Reshaping a minibinder against a MaoC family dehydratase

An aspartate sits on a strand of the target, its carboxylate and backbone both available for hydrogen bonding. It belongs to a site of strands, helices and loops on a bacterial MaoC family dehydratase N-terminal domain-containing protein. The structures and binding effects that follow, however plausible, are all computed, and none has been measured.

The target sequence is MVDIEQLRRDWVGVEFHRADFAIEQEPVLAYAASCGDEDPRYADPSHPDFAAHPMYVGCLGNTREAMMPKEFPDLGPGRSIDGGKSVEVLAPIRVGDVLSGRAQIADIYAKTGRSGTMLFIVHRMNFYNQRDEHVATVDLRQIKAVGS

The starting binder, 69 residues long, is MRLKFELISSLDEAIFRFYEDDKLVKVVRFDGLIDWYEYLLSRHSEEKAKEILKSIVPSQYDEVMRELE

Folding the sequences together gives this model.
């Protein structure tokens, strides 16, 4: 049985992991090519405003350590569903930047319906550049069936 | 300028929405994650396409791979 209020008290808003990400040209171009967006600001290194596409930023920090604290309880065998990803870029991210990604759980809540209880977890990574400026936030929504 | 992107994805749809200063400026739509994966294969090696798929939709990666078996 999941104690949602305890999980919220223990984890919501608490930074539990950091990792560094060097922004290099090859991945910047590869991810720009991956979503059907041909905007030269992301696809052309000679463009004066050349910068990382928001989708590439959204793929940084996809490790188990970045998603959940190691002390986070096992939620059981129920199905886990991707509830969507959102990326907000607050300032340009360019080749040569080194980002500090800082992971937290941004929210935990539940909805109960005919099929049982669904737990919603919002995984957040905040990105800071080498000047300690907050340049991006990435949220991933996880939907987990609990209680079978 | 603030950029935002949202992805909604399943085997039935994959929708990328792009915003500039909270205004929706572009929508790219695929007929689901397998359709999008085929697009990735047209642009990248299989190894890279799988890497990108797993990076963007890590919780749905195994489901896509099972459907392709």

The binder's first strand pairs with the target's Lys85, Val87 and Val89. Its sheet and helices cover the target's Tyr31, Ser34 and Met55, and the end of a loop reaches that aspartate, Asp82. Each candidate carries one or two swaps in the binder and is compared with the baseline, the best design so far.

Per the model, Glu20Ala with His44Met moves binding downward, so both are dropped. Glu20, on the second strand, loses its salt bridge to target Arg41, although it also escapes the like charge of Asp39. Methionine cannot reproduce the hydrogen bonds from the loop residue His44 to the target's Ser34 and Ala30 backbone. Either loss could be responsible.

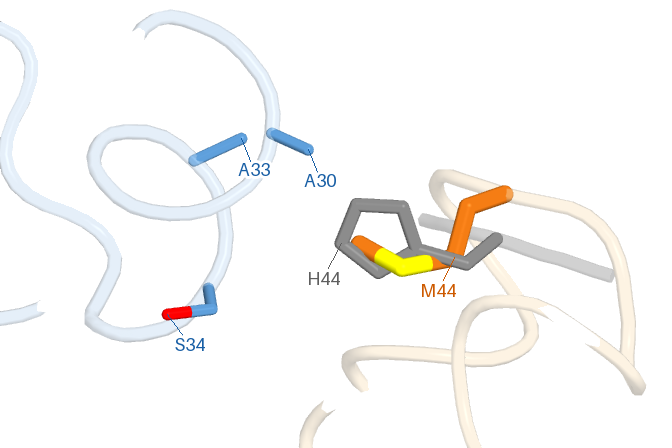
His44Met beside target Ala30, Ala33 and Ser34, with the old side chain gray, the new one orange and the target's residues blue. Dashes in these pictures mark polar contacts in a single prediction; the description keeps to bonds found in a majority of the models.

Next comes Phe30Gly, and predicted binding worsens sharply. Phe30, on the third strand, only grazes target Cys35, yet without it the binder cannot be placed reliably. So slight a contact hardly explains this; the ring may instead support the binder's own fold. Phenylalanine stays.

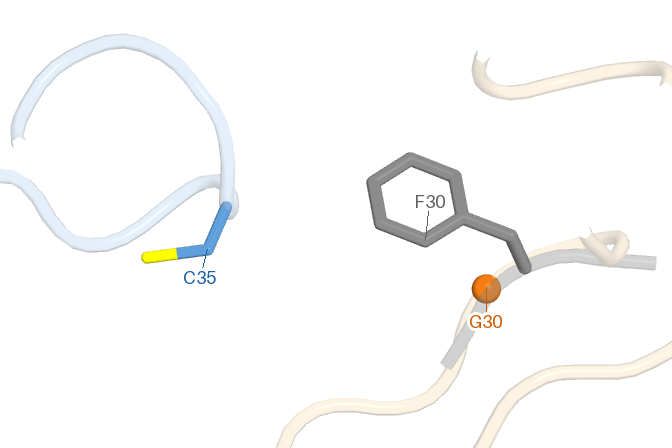
Phe30Gly, laid onto the earlier design's pose, near target Cys35.

Set against the baseline, Leu3Met is predicted to be equivalent and is not kept. This first-strand residue stops packing against target Tyr42 and Pro54 but retains its backbone hydrogen bond to Val89. The strand pairing, which either side chain allows, may matter more here.

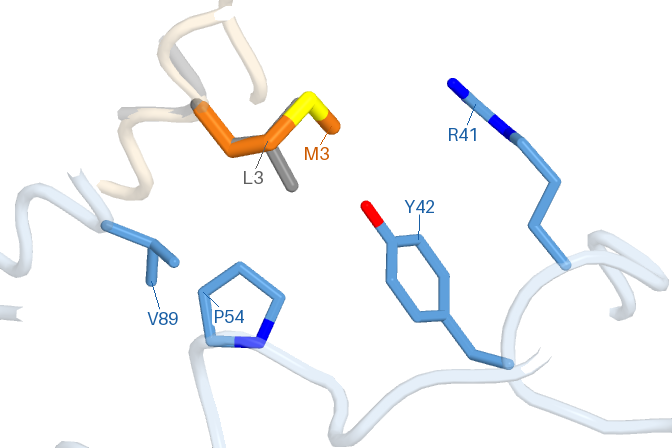
Leu3Met with target Arg41, Tyr42, Pro54 and Val89.

For Leu40Thr with Ser59Phe, we would expect stronger binding, and this candidate becomes the baseline. Thr40, in the first helix, largely withdraws from target Ser34. In the loop, Ser59 offered just a hydrogen bond to target Asp82, whereas Phe59 bonds to it through the backbone and packs against Ser80, Ile81, Asp82, Leu140 and Gln142. Covering this broad patch plausibly outweighs some lost contact with target Tyr31, though neither swap is tested alone.

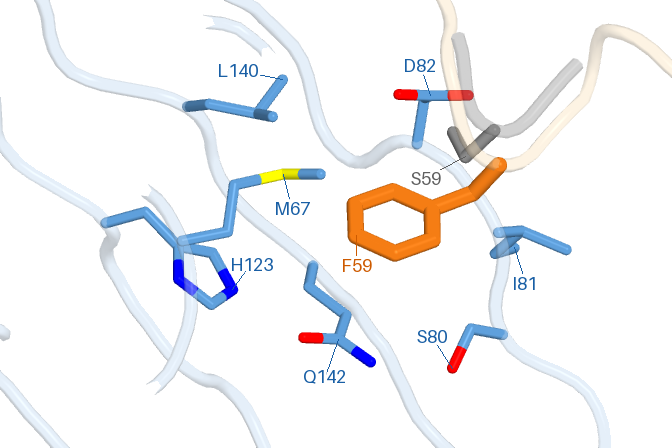
Ser59Phe among target Ser80, Ile81, Asp82, Leu140 and Gln142.

After Lys26Gln and Lys48Arg, modelled binding moves neither up nor down, and the baseline stands. Gln26, on the third strand, gives up a salt bridge to target Asp37. Arg48, in the second helix, forms one with target Glu26 and lies against Ala30 and Tyr31. The changes may cancel, or both may count for little.

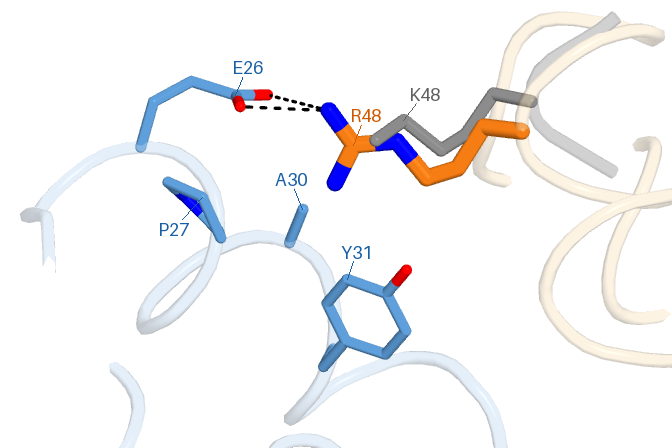
Lys48Arg with target Glu26, Pro27, Ala30 and Tyr31.

The swap in question now is Phe59Tyr, and predicted binding holds. The added hydroxyl permits hydrogen bonds to target His123 and Gln142, while the ring gains Met67 and loses Leu140. A polar group must shed water to make such bonds, which may cancel their benefit. Phe59 remains.

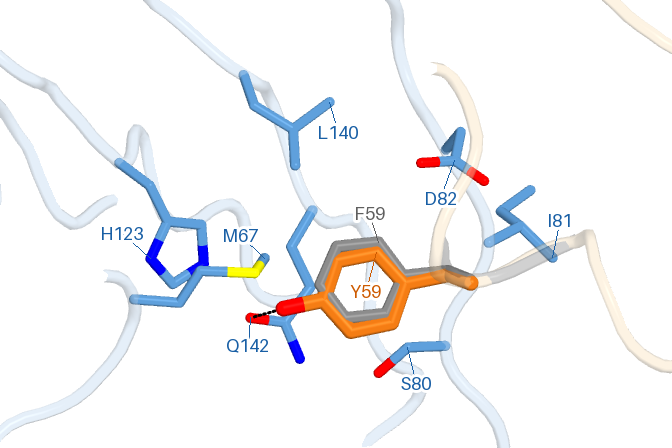
Phe59Tyr with target Met67, Asp82, His123, Leu140 and Gln142.

Compared with the baseline, Leu7Phe with Phe59Thr is computed to be weaker and is discarded. Position 7 keeps its backbone pairing with target Lys85, though binder Leu3 slips away from Tyr42 and Pro54. Thr59 hydrogen-bonds to target Asp82 but leaves the surrounding patch uncovered. That lost packing is the likelier cause, but Phe7 may contribute.

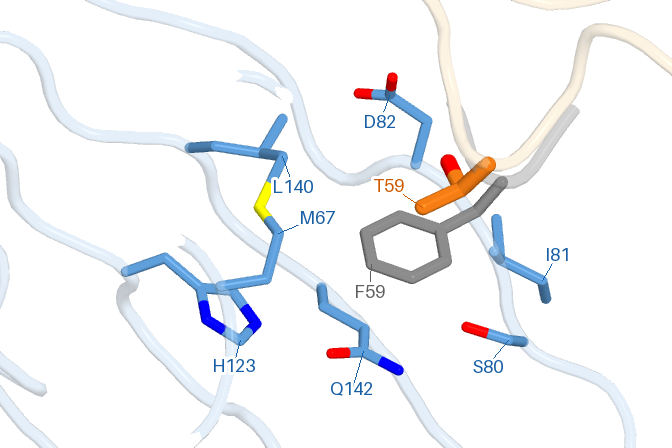
Phe59Thr with target Ser80, Ile81, Asp82, Leu140 and Gln142.

For the Glu63Arg variant, we would expect binding on par with the baseline's. Glu63, in the third helix, scarcely reaches target Arg79, and arginine brings a like charge near it. Flexible side chains at an interface's rim can often tolerate this, as water screens their charges. The swap is set aside.

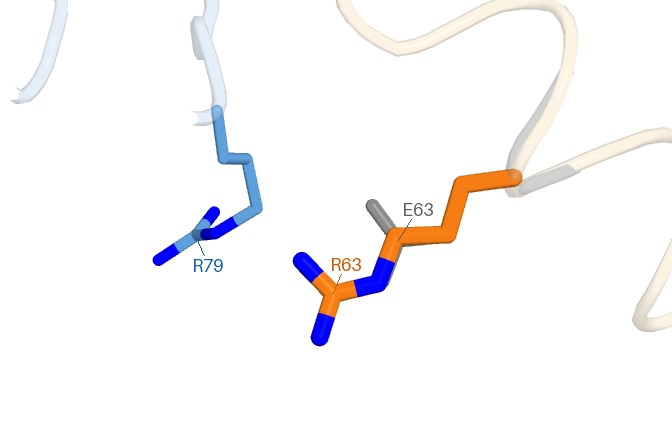
Glu63Arg near target Arg79.

The model has binding moving upward after Trp36Phe, which joins the baseline. This first-helix residue loses its indole hydrogen bond to the backbone of target Ser34 but still packs against Met55. Meanwhile binder Ile56 gains a backbone hydrogen bond to target Lys85. Perhaps the smaller ring lets neighbouring parts of the binder settle better.

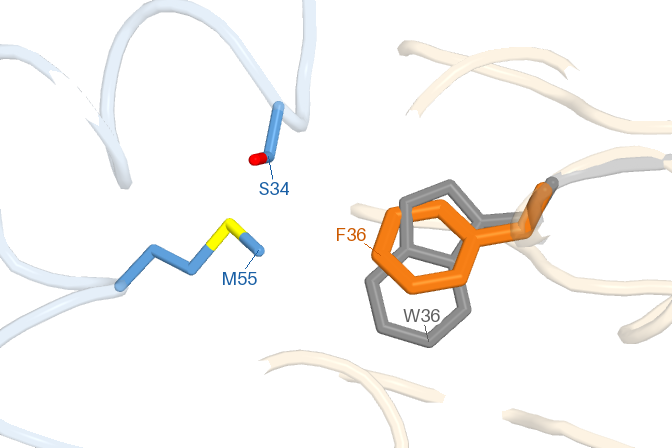
Trp36Phe beside target Ser34 and Met55.

With Gln60Ser, predicted binding improves, and the baseline takes on the serine. Gln60, in the third helix, already hydrogen-bonds to target Asp82, both from its own backbone and to the aspartate's. Serine preserves these links and adds a bond between the side chains, while giving up packing on Ile81. A short hydroxyl suits a nearby carboxylate and has little flexibility to lose, which may explain the gain.

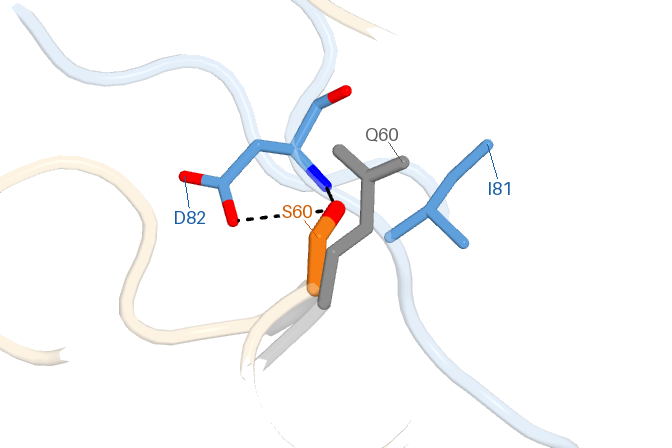
Gln60Ser beside target Ile81 and Asp82.

Against that baseline, Phe5Ala with Ile56Met is predicted to be stronger, and both are carried forward. Ala5 abandons packing on target Pro54 and Val87 but still touches Met55 and pairs with the Val87 backbone. Met56, in the second helix, keeps isoleucine's contacts with target Met55, Cys59 and Lys85 and also reaches Tyr31. Trimming one side chain while lengthening another may improve the fit around target Met55; their shares cannot be separated.

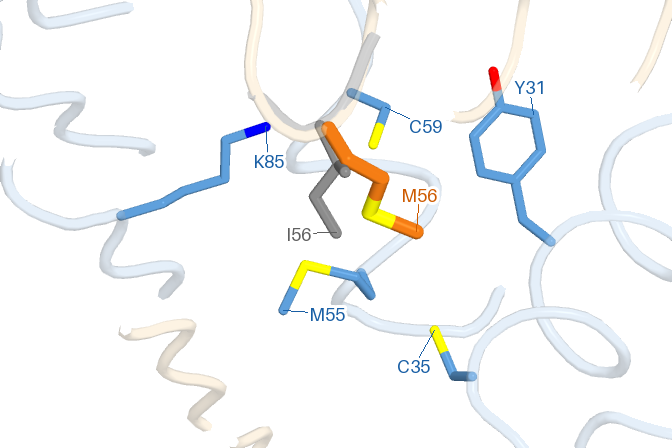
Ile56Met with target Tyr31, Cys35, Met55, Cys59 and Lys85.

For Ile52Val, we would expect binding to match the baseline's, so isoleucine stays. One carbon shorter, this second-helix residue no longer packs against target Ser34 but still rests on Tyr31. Either branched hydrophobic side chain seems adequate against that ring.

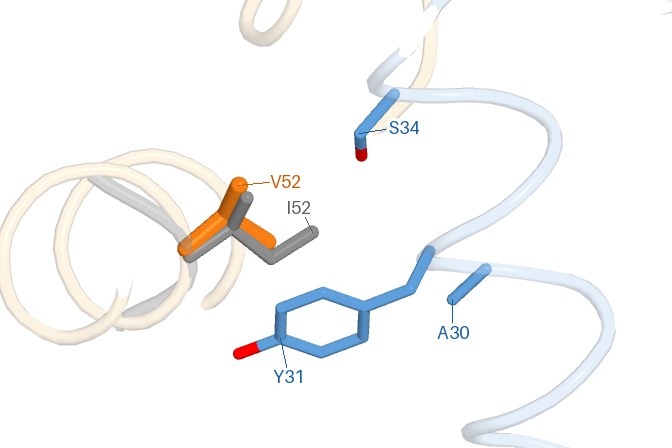
Ile52Val with target Ala30, Tyr31 and Ser34.

According to the model, Glu6Ala shifts binding in neither direction, and it is not adopted. Both side chains merely brush target Lys85 and Ser86 from the first strand. The glutamate forms no salt bridge with that lysine, so there is apparently little to lose.

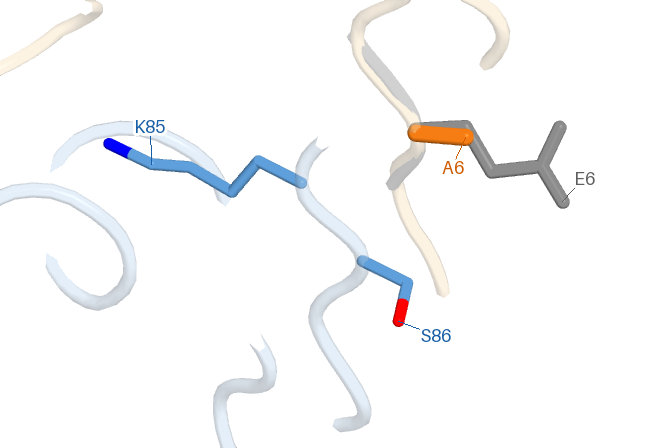
Glu6Ala near target Lys85 and Ser86.

Then come Lys4Met and Phe59Ile, with which computed binding holds and the baseline is unchanged. Met4 packs against target Glu88 as lysine did. Ile59 loses the backbone hydrogen bond to target Asp82 and the baseline ring's reach to Met67 and His123, but covers the rest of the patch. Unless Met4 is compensating, hydrophobic bulk matters more here than aromaticity.

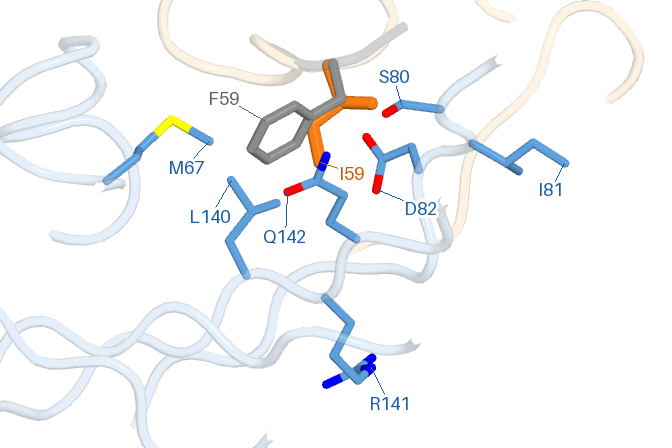
Phe59Ile with target Met67, Ser80, Ile81, Asp82, Leu140 and Gln142.

Relative to the baseline, Ala5Leu with Phe30Asn is predicted to be far weaker and is rejected. Leu5 restores packing on target Pro54 and Val87, while Asn30 makes no lasting target contact. Binder Met56 loses target Tyr31, and Tyr39 loses its hydrogen bond to the Ala33 backbone. The earlier glycine result casts suspicion on position 30, though crowding by Leu5 is also possible.

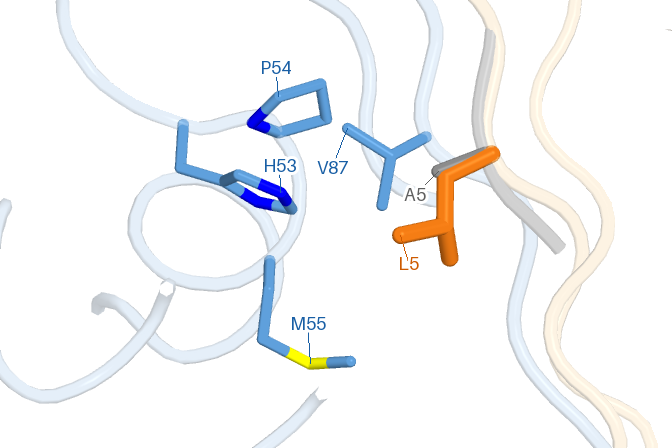
Ala5Leu with target His53, Pro54, Met55 and Val87.

For Phe30Thr alone, we would expect weaker binding, and phenylalanine again stays. Only a glancing contact with target Ser34 disappears at this position, but binder Tyr39 again loses its bond to target Ala33. Every smaller replacement tried fares worse, suggesting that the ring holds the neighbouring interface residues in place.

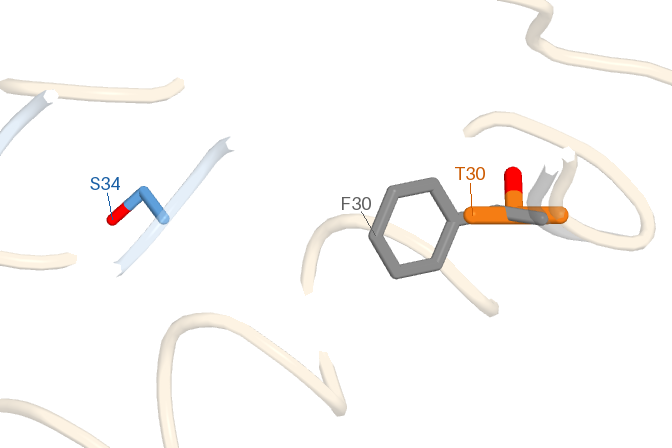
Phe30Thr near target Ser34.

In the model, Arg43Phe with His44Tyr leaves binding level, and neither is retained. Phe43, in the first helix, hardly meets target Ala33, against which arginine packed. Tyr44 still packs on target Ala30 but lacks histidine's hydrogen bonds. New packing elsewhere, of binder Phe18 on target Cys35 and binder Ser55 on target Tyr31, may compensate.

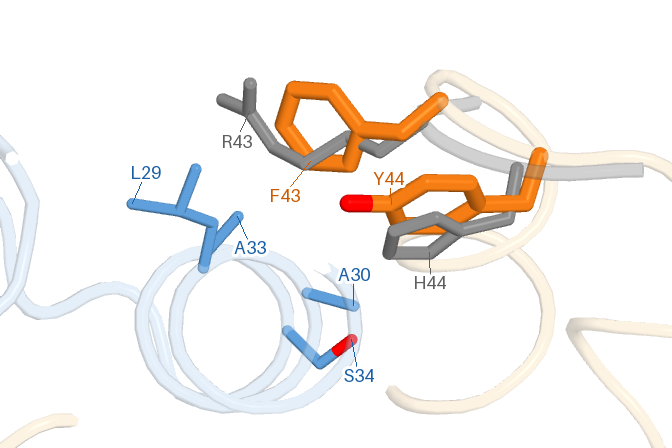
His44Tyr and Arg43Phe with target Leu29, Ala30, Ala33 and Ser34.

When His44Tyr is taken by itself, predicted binding also holds, and the baseline stands. The hydrogen bonds to target Ala30 and Ser34 again vanish, and the same packing appears elsewhere. Those bonds therefore look replaceable. The earlier decline with Met44 may reflect its poor contact with Ala30, or the accompanying loss of Glu20.

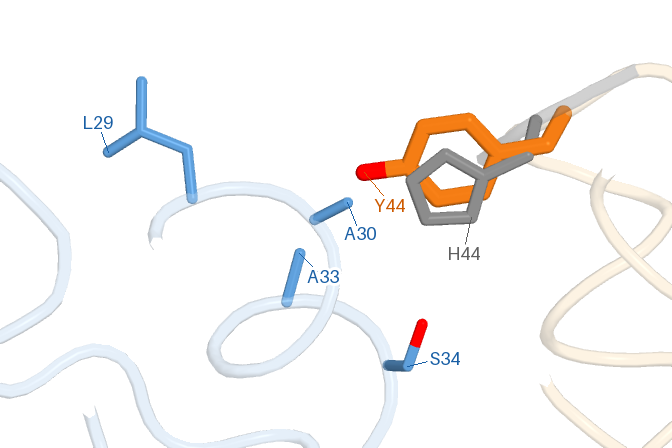
His44Tyr with target Leu29, Ala30, Ala33 and Ser34.

Weighed against the baseline, Ser9Pro is predicted to be equivalent and is left out. Ser9, on the first strand, only skims target Asp82, whereas proline packs against Asp82, Gly83 and Gly84. The contacts do not explain why this brings no gain.

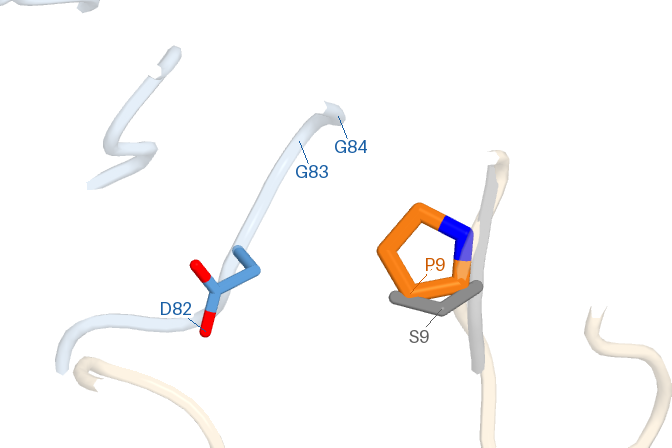
Ser9Pro with target Asp82, Gly83 and Gly84.

The best design overall is thus the candidate that introduced Phe5Ala and Ile56Met, which also carries Trp36Phe, Leu40Thr, Ser59Phe and Gln60Ser. It is predicted to bind far better than the starting binder, and its interface is modelled with confidence.

Its sequence is MRLKAELISSLDEAIFRFYEDDKLVKVVRFDGLIDFYEYTLSRHSEEKAKEILKSMVPFSYDEVMRELE

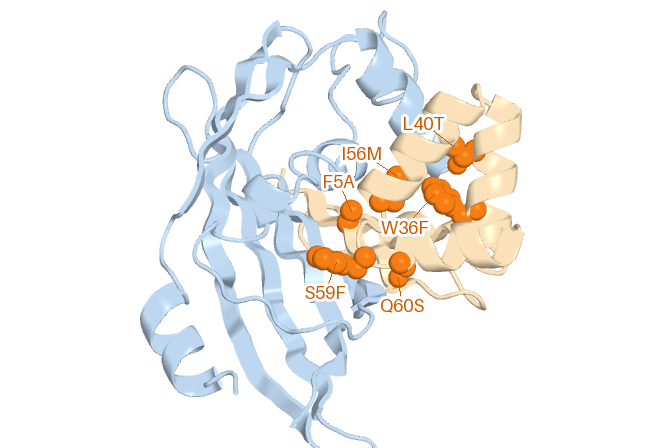
The final complex, with the target pale blue, the binder pale orange and the side chains that differ from the start as orange spheres.

The predictions favor a binder that pairs its first strand with target Lys85, Val87 and Val89 and fits closely around Asp82. Binder position 59 calls for a bulky, largely hydrophobic side chain over target Ile81, Leu140 and Gln142: phenylalanine, tyrosine and apparently isoleucine all serve. Beside it, position 60 does best with serine bonded to Asp82. Around target Met55 and Tyr31, the preferred arrangement is phenylalanine rather than tryptophan at binder position 36, alanine at 5 together with methionine at 56, and a branched hydrophobic residue at 52. A ring at 44, histidine or tyrosine, covers target Ala30.

The same predictions argue against a small polar residue at 59, against losing Glu20 and His44 together, and above all against a small or polar replacement for Phe30, despite its slight contact with the target. The charge changes tried at binder positions 4, 6, 26 and 63 offer no predicted gain. What this target appears to reward is well-fitted hydrophobic packing and short hydrogen bonds, presented by a well-supported fold.